The target was the delta subunit of ATP synthase from Polyangiaceae, or possibly one domain of it, and the binder was a 66-residue minibinder.

Target sequence: MSYDAIGRRYARAIFELGKEEGRASAIADQIASFAETYDSSEELKIILENPLVDEAARLAIVGDIAARVGATGTADRALRLVTKQRRLRALPDIARHLRRQVDEDAKVVRAHVTTASAPSGGYLDRLKAQIEQSTGQKVVLTHTVDPSIIGGVITSIGDRVVDGSIRSRLLSFRDAARPSV

Starting binder sequence: SFVEEKMNEIIAFDPDEDHSEQTFEILNQIKNYLPKSDFMKFLRRFVSKLLDRIFRHLKKKKKKSQ

This is the structural model for those sequences.
């Protein structure tokens, strides 16, 4: 089974438990924090993949990491299960699929905007409002400045990249009553 | 001590460079030097120090991306 398929299975189970608790988003944040910590360190990977490190030591180390990132409750138990099953290599996929499921359930759209120069005050707020009106969903907007882009603006909504020329922005504003799904 | 010196060698590596081979070799030297139970205790202590370095590095990356 691929890591993507493993990640989907674990994420579904974790999401279902998190939803029953009303804590699905918090659990997704905690899993993502652990995954980021683990993925950033080759030393942690070497230690936790080493067959000479027994299960008790692996669980103790994972527990120490979880405590440090604030993973508790269901997130902590899920990380311990992943550790027992030797599925830590699937953590990026688990975190990604879990975030996706939480966002879909909460009707949240994530958008990232890249601009050639720093935008004027209020531009990002207006763009957020435009996307919210267009989709009928809450938007979490993030922003990066990249002077190398052509056309001034690139917008990514969900998994979809929308190349945002000035013309494209104006047409999108005019069509704001049509949801894009 | 031998263990502390080797541990500090790993911690001093530049986290932006690939040190996987050197880290593996040093960890094996420590493993061969210590009884199994002491090696497991060492690993937990080493992870604590690694986490300090990781969080400093991640904080630095977040500042650059703002």
């Amino acid at each position: 089974m691929s890591y993507d398929a493993i990640g989907r299975r674990y994420a579904r189970a974790i999401f279902e438990l998190g939803k029953e608790e009303g804590r699905a988003s918090a659990i997704a944040d905690q899993i993502a924090s652990f995954a980021e910590t683990y993925d950033s360190s080759e030393e942690l990977k070497i230690i936790l993949e080493n067959p000479l490190v027994d299960e008790a030591a692996r669980l103790a180390i994972v527990g120490d990491i979880a405590a440090r990132v604030g993973a508790t409750g269901t997130a902590d138990r899920a990380l311990r299960l992943v550790t027992k099953q030797r599925r830590l290599r699937a953590l990026p996929d688990i975190a990604r699929h879990l975030r996706r499921q939480v966002d879909e359930d909460a009707k949240v759209v994530r958008a990232h905007v890249t601009t050639a120069s720093a935008p004027s005050g209020g531009y990002l707020d207006r763009l957020k409002a435009q996307i919210e009106q267009s989709t009928g969903q809450k938007v979490v907007l993030t922003h990066t400045v990249d002077p190398s882009i052509i056309g001034g603006v690139i917008t990514s909504i969900g998994d979809r990249v929308v190349d945002g020329s000035i013309r494209s922005r104006l047409l999108s504003f005019r069509d704001a009553a049509r949801p894009s799904v | 001590s031998f263990v502390e010196e080797k541990m500090n060698e790993i911690i001093a590596f530049d986290p932006d460079e690939d040190h996987s081979e050197q880290t593996f070799e040093i960890l094996n030297q420590i493993k061969n030097y210590l009884p199994k139970s002491d090696f497991m205790k060492f690993l937990r202590r080493f992870v604590s120090k690694l986490l300090d370095r990781i969080f400093r590095h991640l904080k630095k990356k977040k500042k650059k991306s703002q």

The site was a largely helical surface, where the target's L44, I47, I61 and I65 formed a hydrophobic patch bordered by the charged E43, D64 and R68. The binder's third helix lay along this patch, with additional contacts from its first and second helices. All structures and binding effects described here were predicted by computation, and none was measured. Each candidate was made from and compared with the reference, the best design up to that point.

## Candidate 1: positions 7, 40 and 58

The mutations M7->I, M40->K and L58->M were together computed to be unfavorable. Binder K40 formed a salt bridge with target D54 and packed on A57, both of which the methionine had only grazed. Binder M58 kept the leucine's contact with target E36, and position 7 stayed off the interface. Elsewhere, binder S48 gained a backbone hydrogen bond to target R68, while binder L43 lost target I47. The new polar contacts may not have repaid that lost hydrophobic packing.

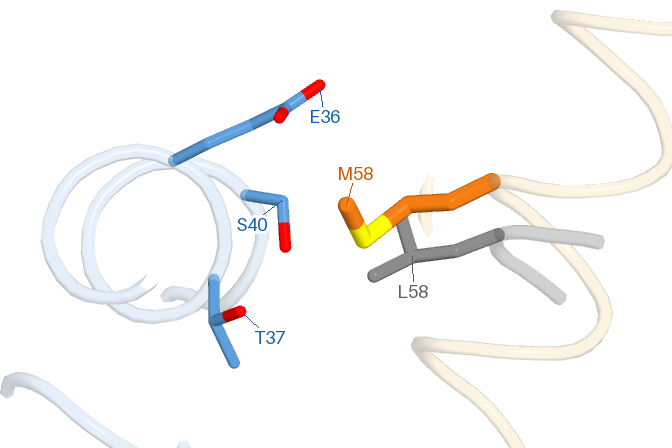
L58->M near target E36, T37 and S40, with the old side chain in gray, the new one in orange and target residues in blue. Only one of the repeated predictions is pictured each time, with dashes for its possible hydrogen bonds; the text follows the consensus of the predictions, so the two can differ.

## Candidate 2: positions 44 and 55

Combining R44->Q with F55->E was computed to be unfavorable. Binder R44 had packed on target A60 and paired with D64, whereas the neutral glutamine merely brushed A60. Binder E55 formed a salt bridge with target R68, but gave up the phenylalanine's packing on R68 and V69. Although binder L51 gained target D64, losing both an established ion pair and an aromatic contact probably outweighed the gains.

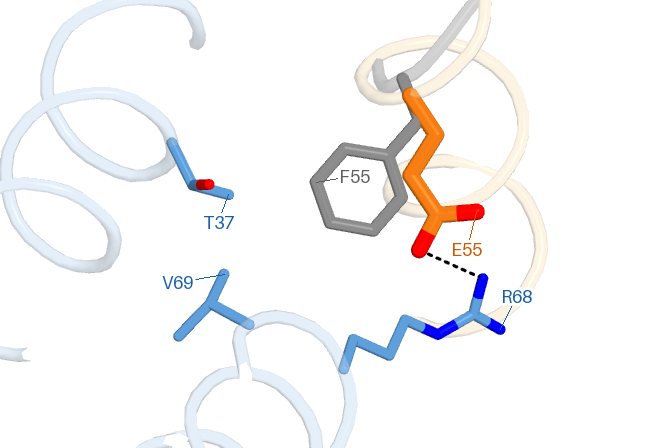
F55->E beside target T37, R68 and V69.

## Candidate 3: positions 44 and 48

R44->H with S48->M also gave a change computed to be unfavorable. Binder H44 hydrogen-bonded to target D64, in place of the arginine's salt bridge and packing on A60. Binder M48 packed on target D64, where the serine had only skimmed R68. Shorter and mostly uncharged, histidine was plausibly a poorer partner for the carboxylate.

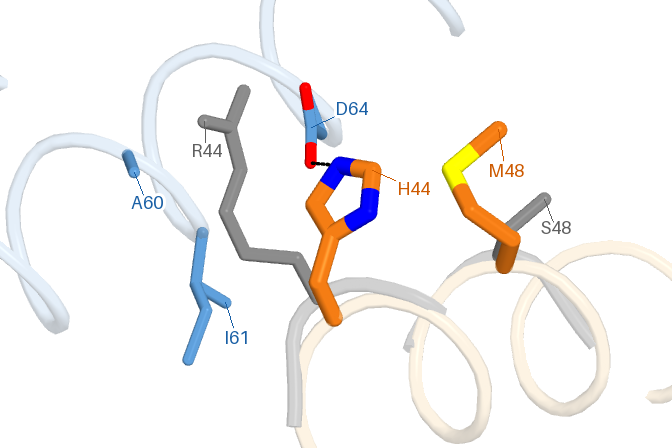
R44->H and S48->M with target A60, I61 and D64.

## Candidate 4: positions 27 and 44

The pair L27->M and R44->H was computed to be unfavorable. Binder position 27 remained in marginal contact with target I46 and I47, while H44 held no steady contact at all. Binder V47 shifted its packing from target L44 to I47. The missing salt bridge to target D64 was again a likely cost, though it was not isolated.

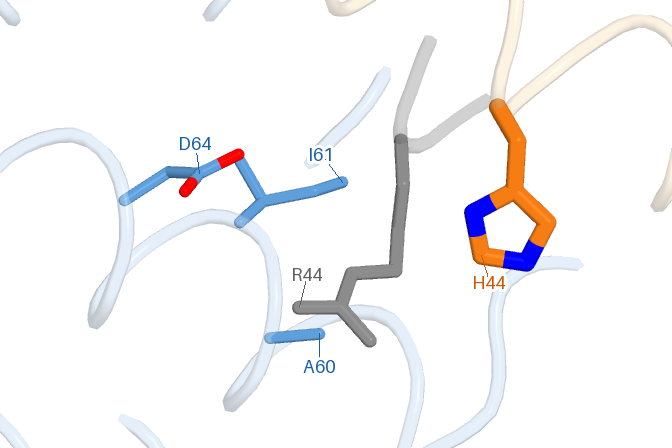
R44->H opposite target A60, I61 and D64.

## Candidate 5: positions 44, 46 and 53

Together, R44->H, F46->I and R53->Q were computed to be strongly unfavorable. Binder H44 retained target A60 and hydrogen-bonded to D64, but Q53 lost the arginine's salt bridge to target E43. Binder I46 scarcely reached target I47, on which the phenylalanine had packed. Binder T23, L43 and L50 also lost contacts, while F13, S20 and F24 gained some. Removing charge pairs on both sides of the patch while loosening its center could explain the large penalty.

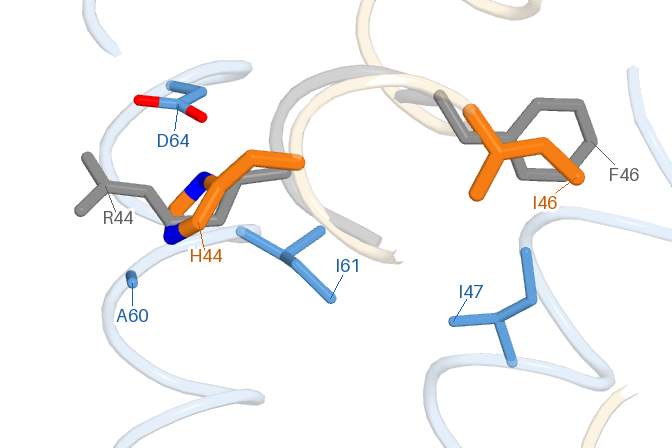
R44->H and F46->I among target I47, A60, I61 and D64.

## Candidate 6: positions 36 and 54

With K36->R and I54->F, the change was computed to be unfavorable. Binder position 36 stayed peripheral, grazing target L52 instead of D54. Binder I54 had nestled against target T37, S41 and L44, but the phenylalanine contacted T37 and S40. The ring may have been too large for the space the isoleucine occupied.

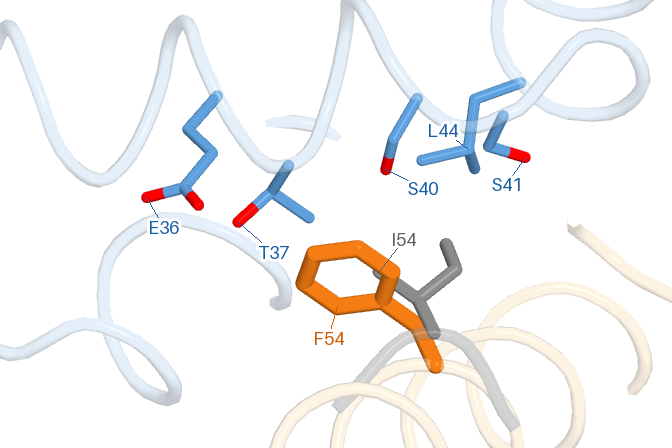
I54->F with target E36, T37, S40, S41 and L44.

## Candidate 7: positions 20, 43 and 54

S20->Q, L43->F and I54->L were computed to be highly unfavorable as a set. The binder could no longer be placed reliably, so its new contacts were unknown. In the reference, binder S20 had been marginal, whereas L43 packed on target I47 and V53, and I54 on target T37, S41 and L44. Both substitutions at these packed positions preserved hydrophobicity, suggesting that side-chain shape also mattered.

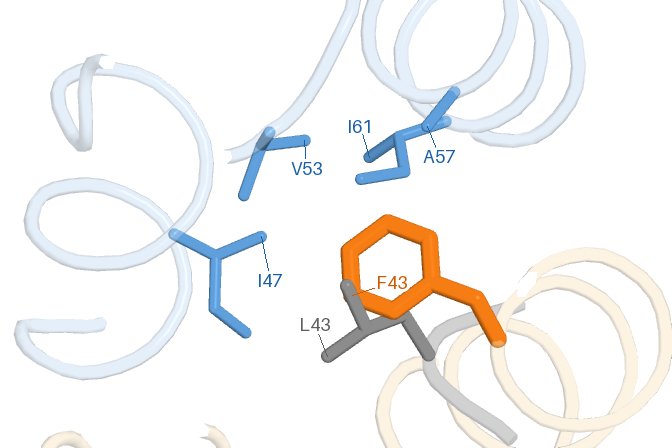
L43->F near target I47, V53, A57 and I61.

## Candidate 8: positions 40 and 52

The combination of M40->Y and D52->Q was computed to be neutral, and the reference was retained. Binder Y40 packed on target A57 and A60, whose small side chains left room for a ring, where the methionine had made only glancing contacts. Binder Q52 lost the aspartate's salt bridge to target R68. Either the effects canceled or neither mattered much.

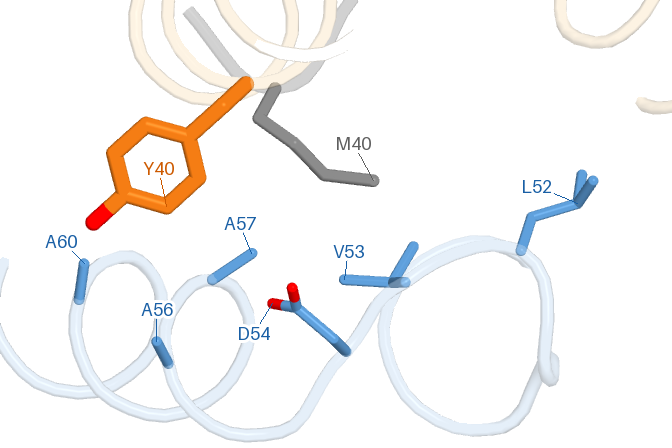
M40->Y over target L52, V53, D54, A56, A57 and A60.

## Candidate 9: positions 23, 31 and 55

Introducing T23->N, K31->R and F55->M was computed to be unfavorable. Binder N23 added a hydrogen bond to target E43 but lost the threonine's packing on I46, and binder R31 rested on target L52 as the lysine had. Binder M55 contacted target T37 instead of R68 and V69. Binder F24 gained target I46, and binder S48 hydrogen-bonded to target R68. As in candidate 2, the loss of the ring's packing at position 55 was a plausible cost.

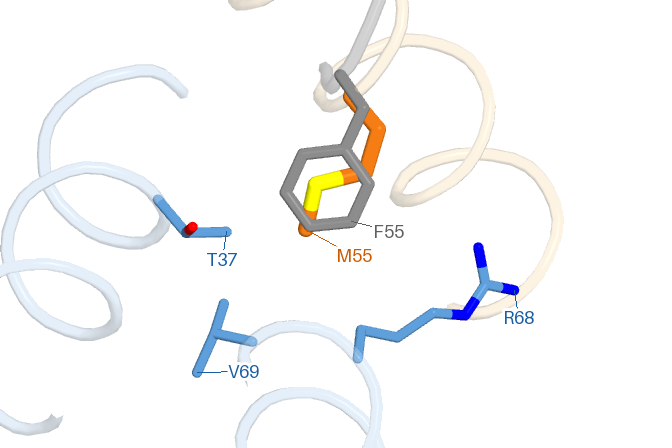
F55->M beside target T37, R68 and V69.

## Candidate 10: positions 27, 44 and 50

The mutations L27->M, R44->A and L50->Q were computed to be very unfavorable, and no dependable binding arrangement emerged. Alanine at binder position 44 could not pair with target D64, and glutamine put a polar group where binder L50 had packed on target E43 and L44. Candidate 4 had kept a defined pose with L27->M, making the other mutations the likelier causes.

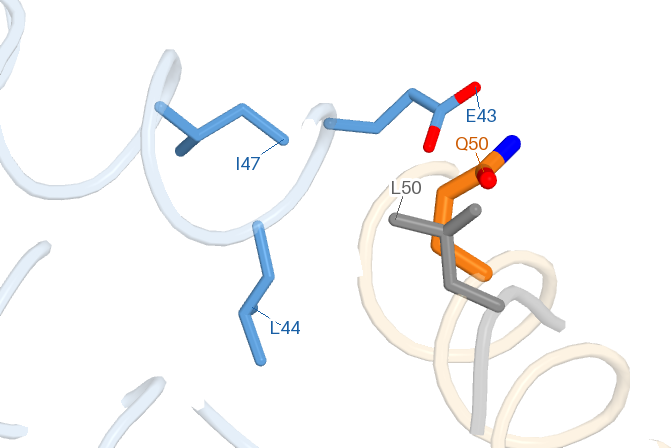
L50->Q facing target E43, L44 and I47.

## Candidate 11: positions 43, 50 and 55

L43->F, L50->Y and F55->Y were jointly computed to be strongly unfavorable. The binder's position became uncertain, leaving no new contacts to interpret. All the mutations enlarged side chains that had already packed on the target, near I47, L44 and V69 respectively, so crowding was a reasonable inference. L43->F had also appeared in candidate 7, but never alone.

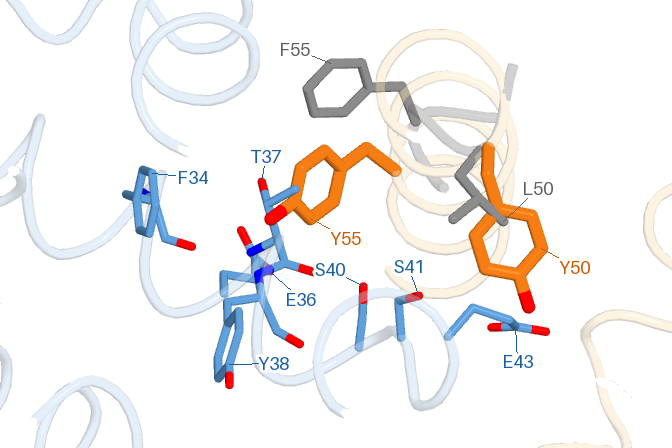
L50->Y and F55->Y, laid onto the reference pose, near target T37, S40, S41 and E43.

## Candidate 12: positions 40 and 44

For M40->G with R44->Y, the effect was computed to be markedly unfavorable. Here too, the prediction did not settle on a pose. Tyrosine lacked the charge with which binder R44 had engaged target D64. Binder M40 had contributed little direct contact, but glycine could have destabilized the third helix, which carried most of the interface.

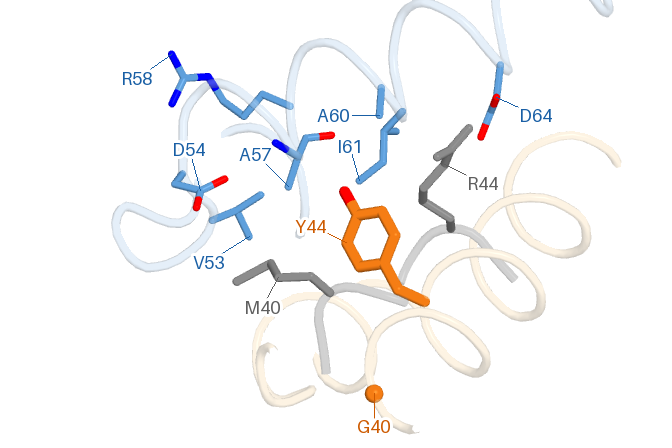
R44->Y and M40->G, laid onto the reference pose, near target D54, A57, A60 and D64.

## Candidate 13: positions 31 and 46

K31->L and F46->L were together computed to be favorable, and this candidate became the reference. Binder L31 kept the contact with target L52, now through a fully nonpolar side chain. Binder L46 preserved the packing on target I47 that isoleucine had largely lost in candidate 5, perhaps because leucine branches farther from the backbone. Binder K36 gained a salt bridge to target D54, while binder L50 lost target L44. The benefit could not be assigned to either mutation alone.

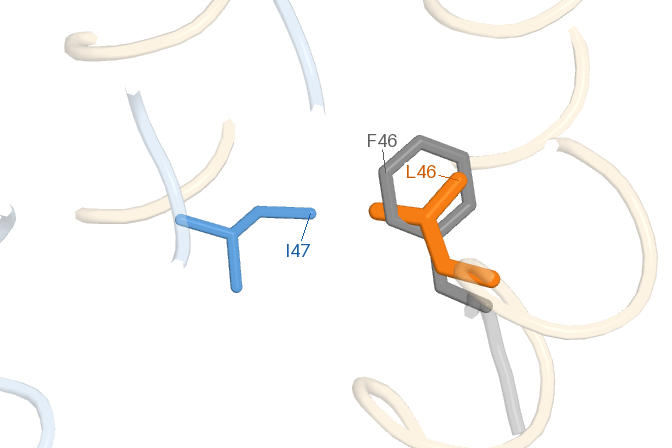
F46->L against target I47.

## Candidate 14: positions 22, 24 and 31

Adding Q22->E, F24->E and L31->H was computed to be favorable, and these mutations were carried forward in a new reference. Binder position 22 still made no steady contact, and H31 kept target L52. Binder E24 packed on target I46, presumably through its methylene groups, where the phenylalanine had been marginal. Binder F13, L27 and F39 gained packing on target E43, N50 and L52, respectively. The improvement may therefore have come from a closer overall fit.

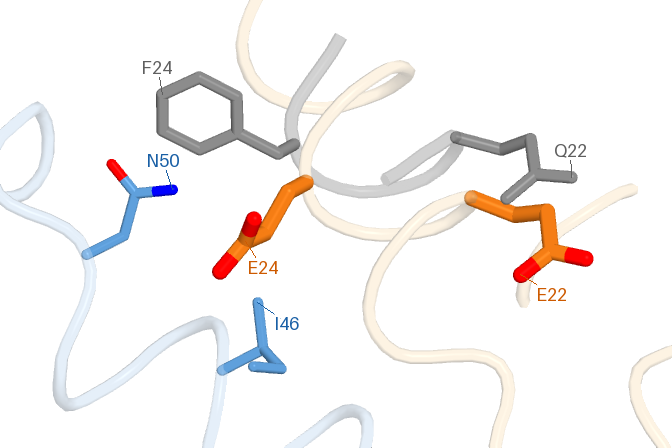
F24->E and Q22->E near target I46 and N50.

## Candidate 15: positions 11, 48 and 58

I11->V, S48->M and L58->M were computed to make little difference, so the reference stood. Binder position 11 remained off the interface, M48 only brushed target D64 and R68, and M58 kept target E36. Binder I54 packed on target L44, while binder F13 lost target E43. This tolerance suggested that the same methionines had not been the main liabilities in candidates 1 and 3, although the background differed.

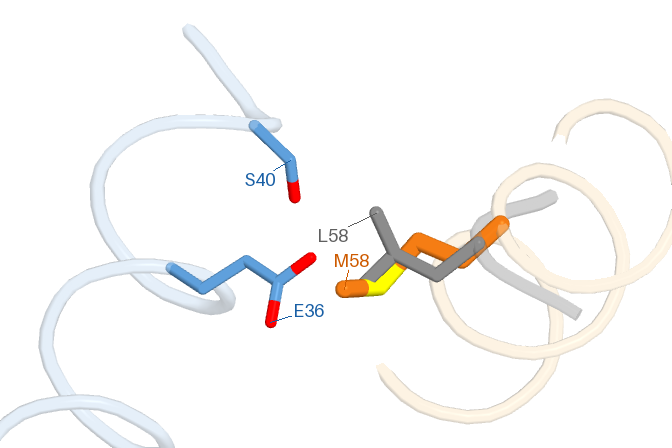
L58->M beside target E36 and S40.

## Candidate 16: positions 7, 22 and 31

The set M7->E, E22->L and H31->L was computed to be unfavorable and was not kept. Binder position 7 still lacked contacts, and L31 packed on target L52 as the histidine had. Binder L22 newly reached target E43 and I47, and binder L27, N28 and M40 also gained contacts. However, binder I10 and F13 both lost target E43, and a potentially repulsive approach of binder D18 to target E42 disappeared. These mixed changes did not clearly explain the outcome, though the binder's first helix and adjoining loop may have shifted.

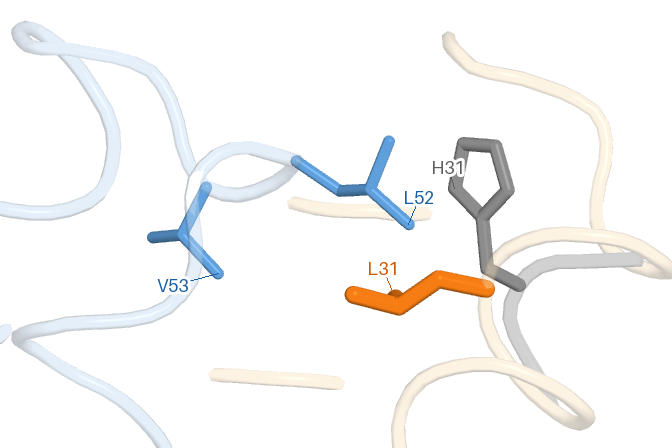
H31->L next to target L52 and V53.

## The resulting design and its interface

The best design overall was candidate 14, which differed from the start by Q22->E, F24->E, K31->H and F46->L. It was computed to be far more favorable than the starting binder, and its interface was predicted with confidence.

Final binder sequence: SFVEEKMNEIIAFDPDEDHSEETEEILNQIHNYLPKSDFMKFLRRLVSKLLDRIFRHLKKKKKKSQ

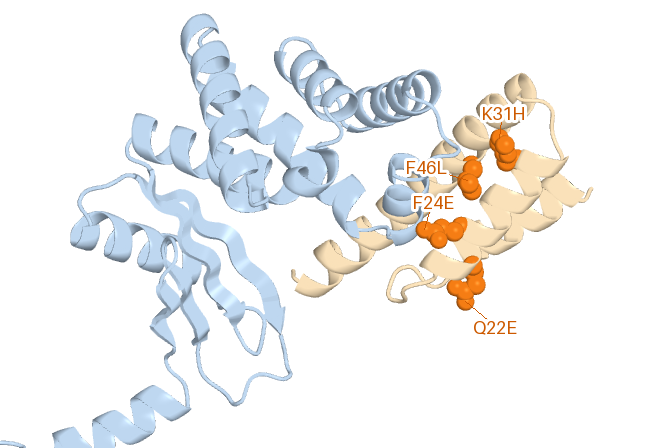
The final complex, with the target in pale blue, the binder in pale orange and side chains that differ from the start as orange spheres.

Because mutations always came in groups, preferences at single positions remained inferences. The predictions favored a third helix with medium-sized aliphatic side chains: binder L43 on target V53, L46 and V47 around target I47, L50 on target E43, L51 on target I65, and I54 on target T37 and S41. They also favored phenylalanine at binder position 55, against target R68 and V69. At the edge of the patch, they favored arginine at binder position 44 for target D64 and, on thinner evidence, at position 53 for target E43. The second helix extended the interface over target I46, N50 and L52, and accepted polar residues at binder positions 24 and 31.

Binder positions 40, 48, 52 and 58 appeared more tolerant. The predictions argued against replacing binder R44, putting aromatic rings at positions 43, 50 or 54, making position 50 polar, placing glycine in the third helix, or trading established packing for a new salt bridge or hydrogen bond.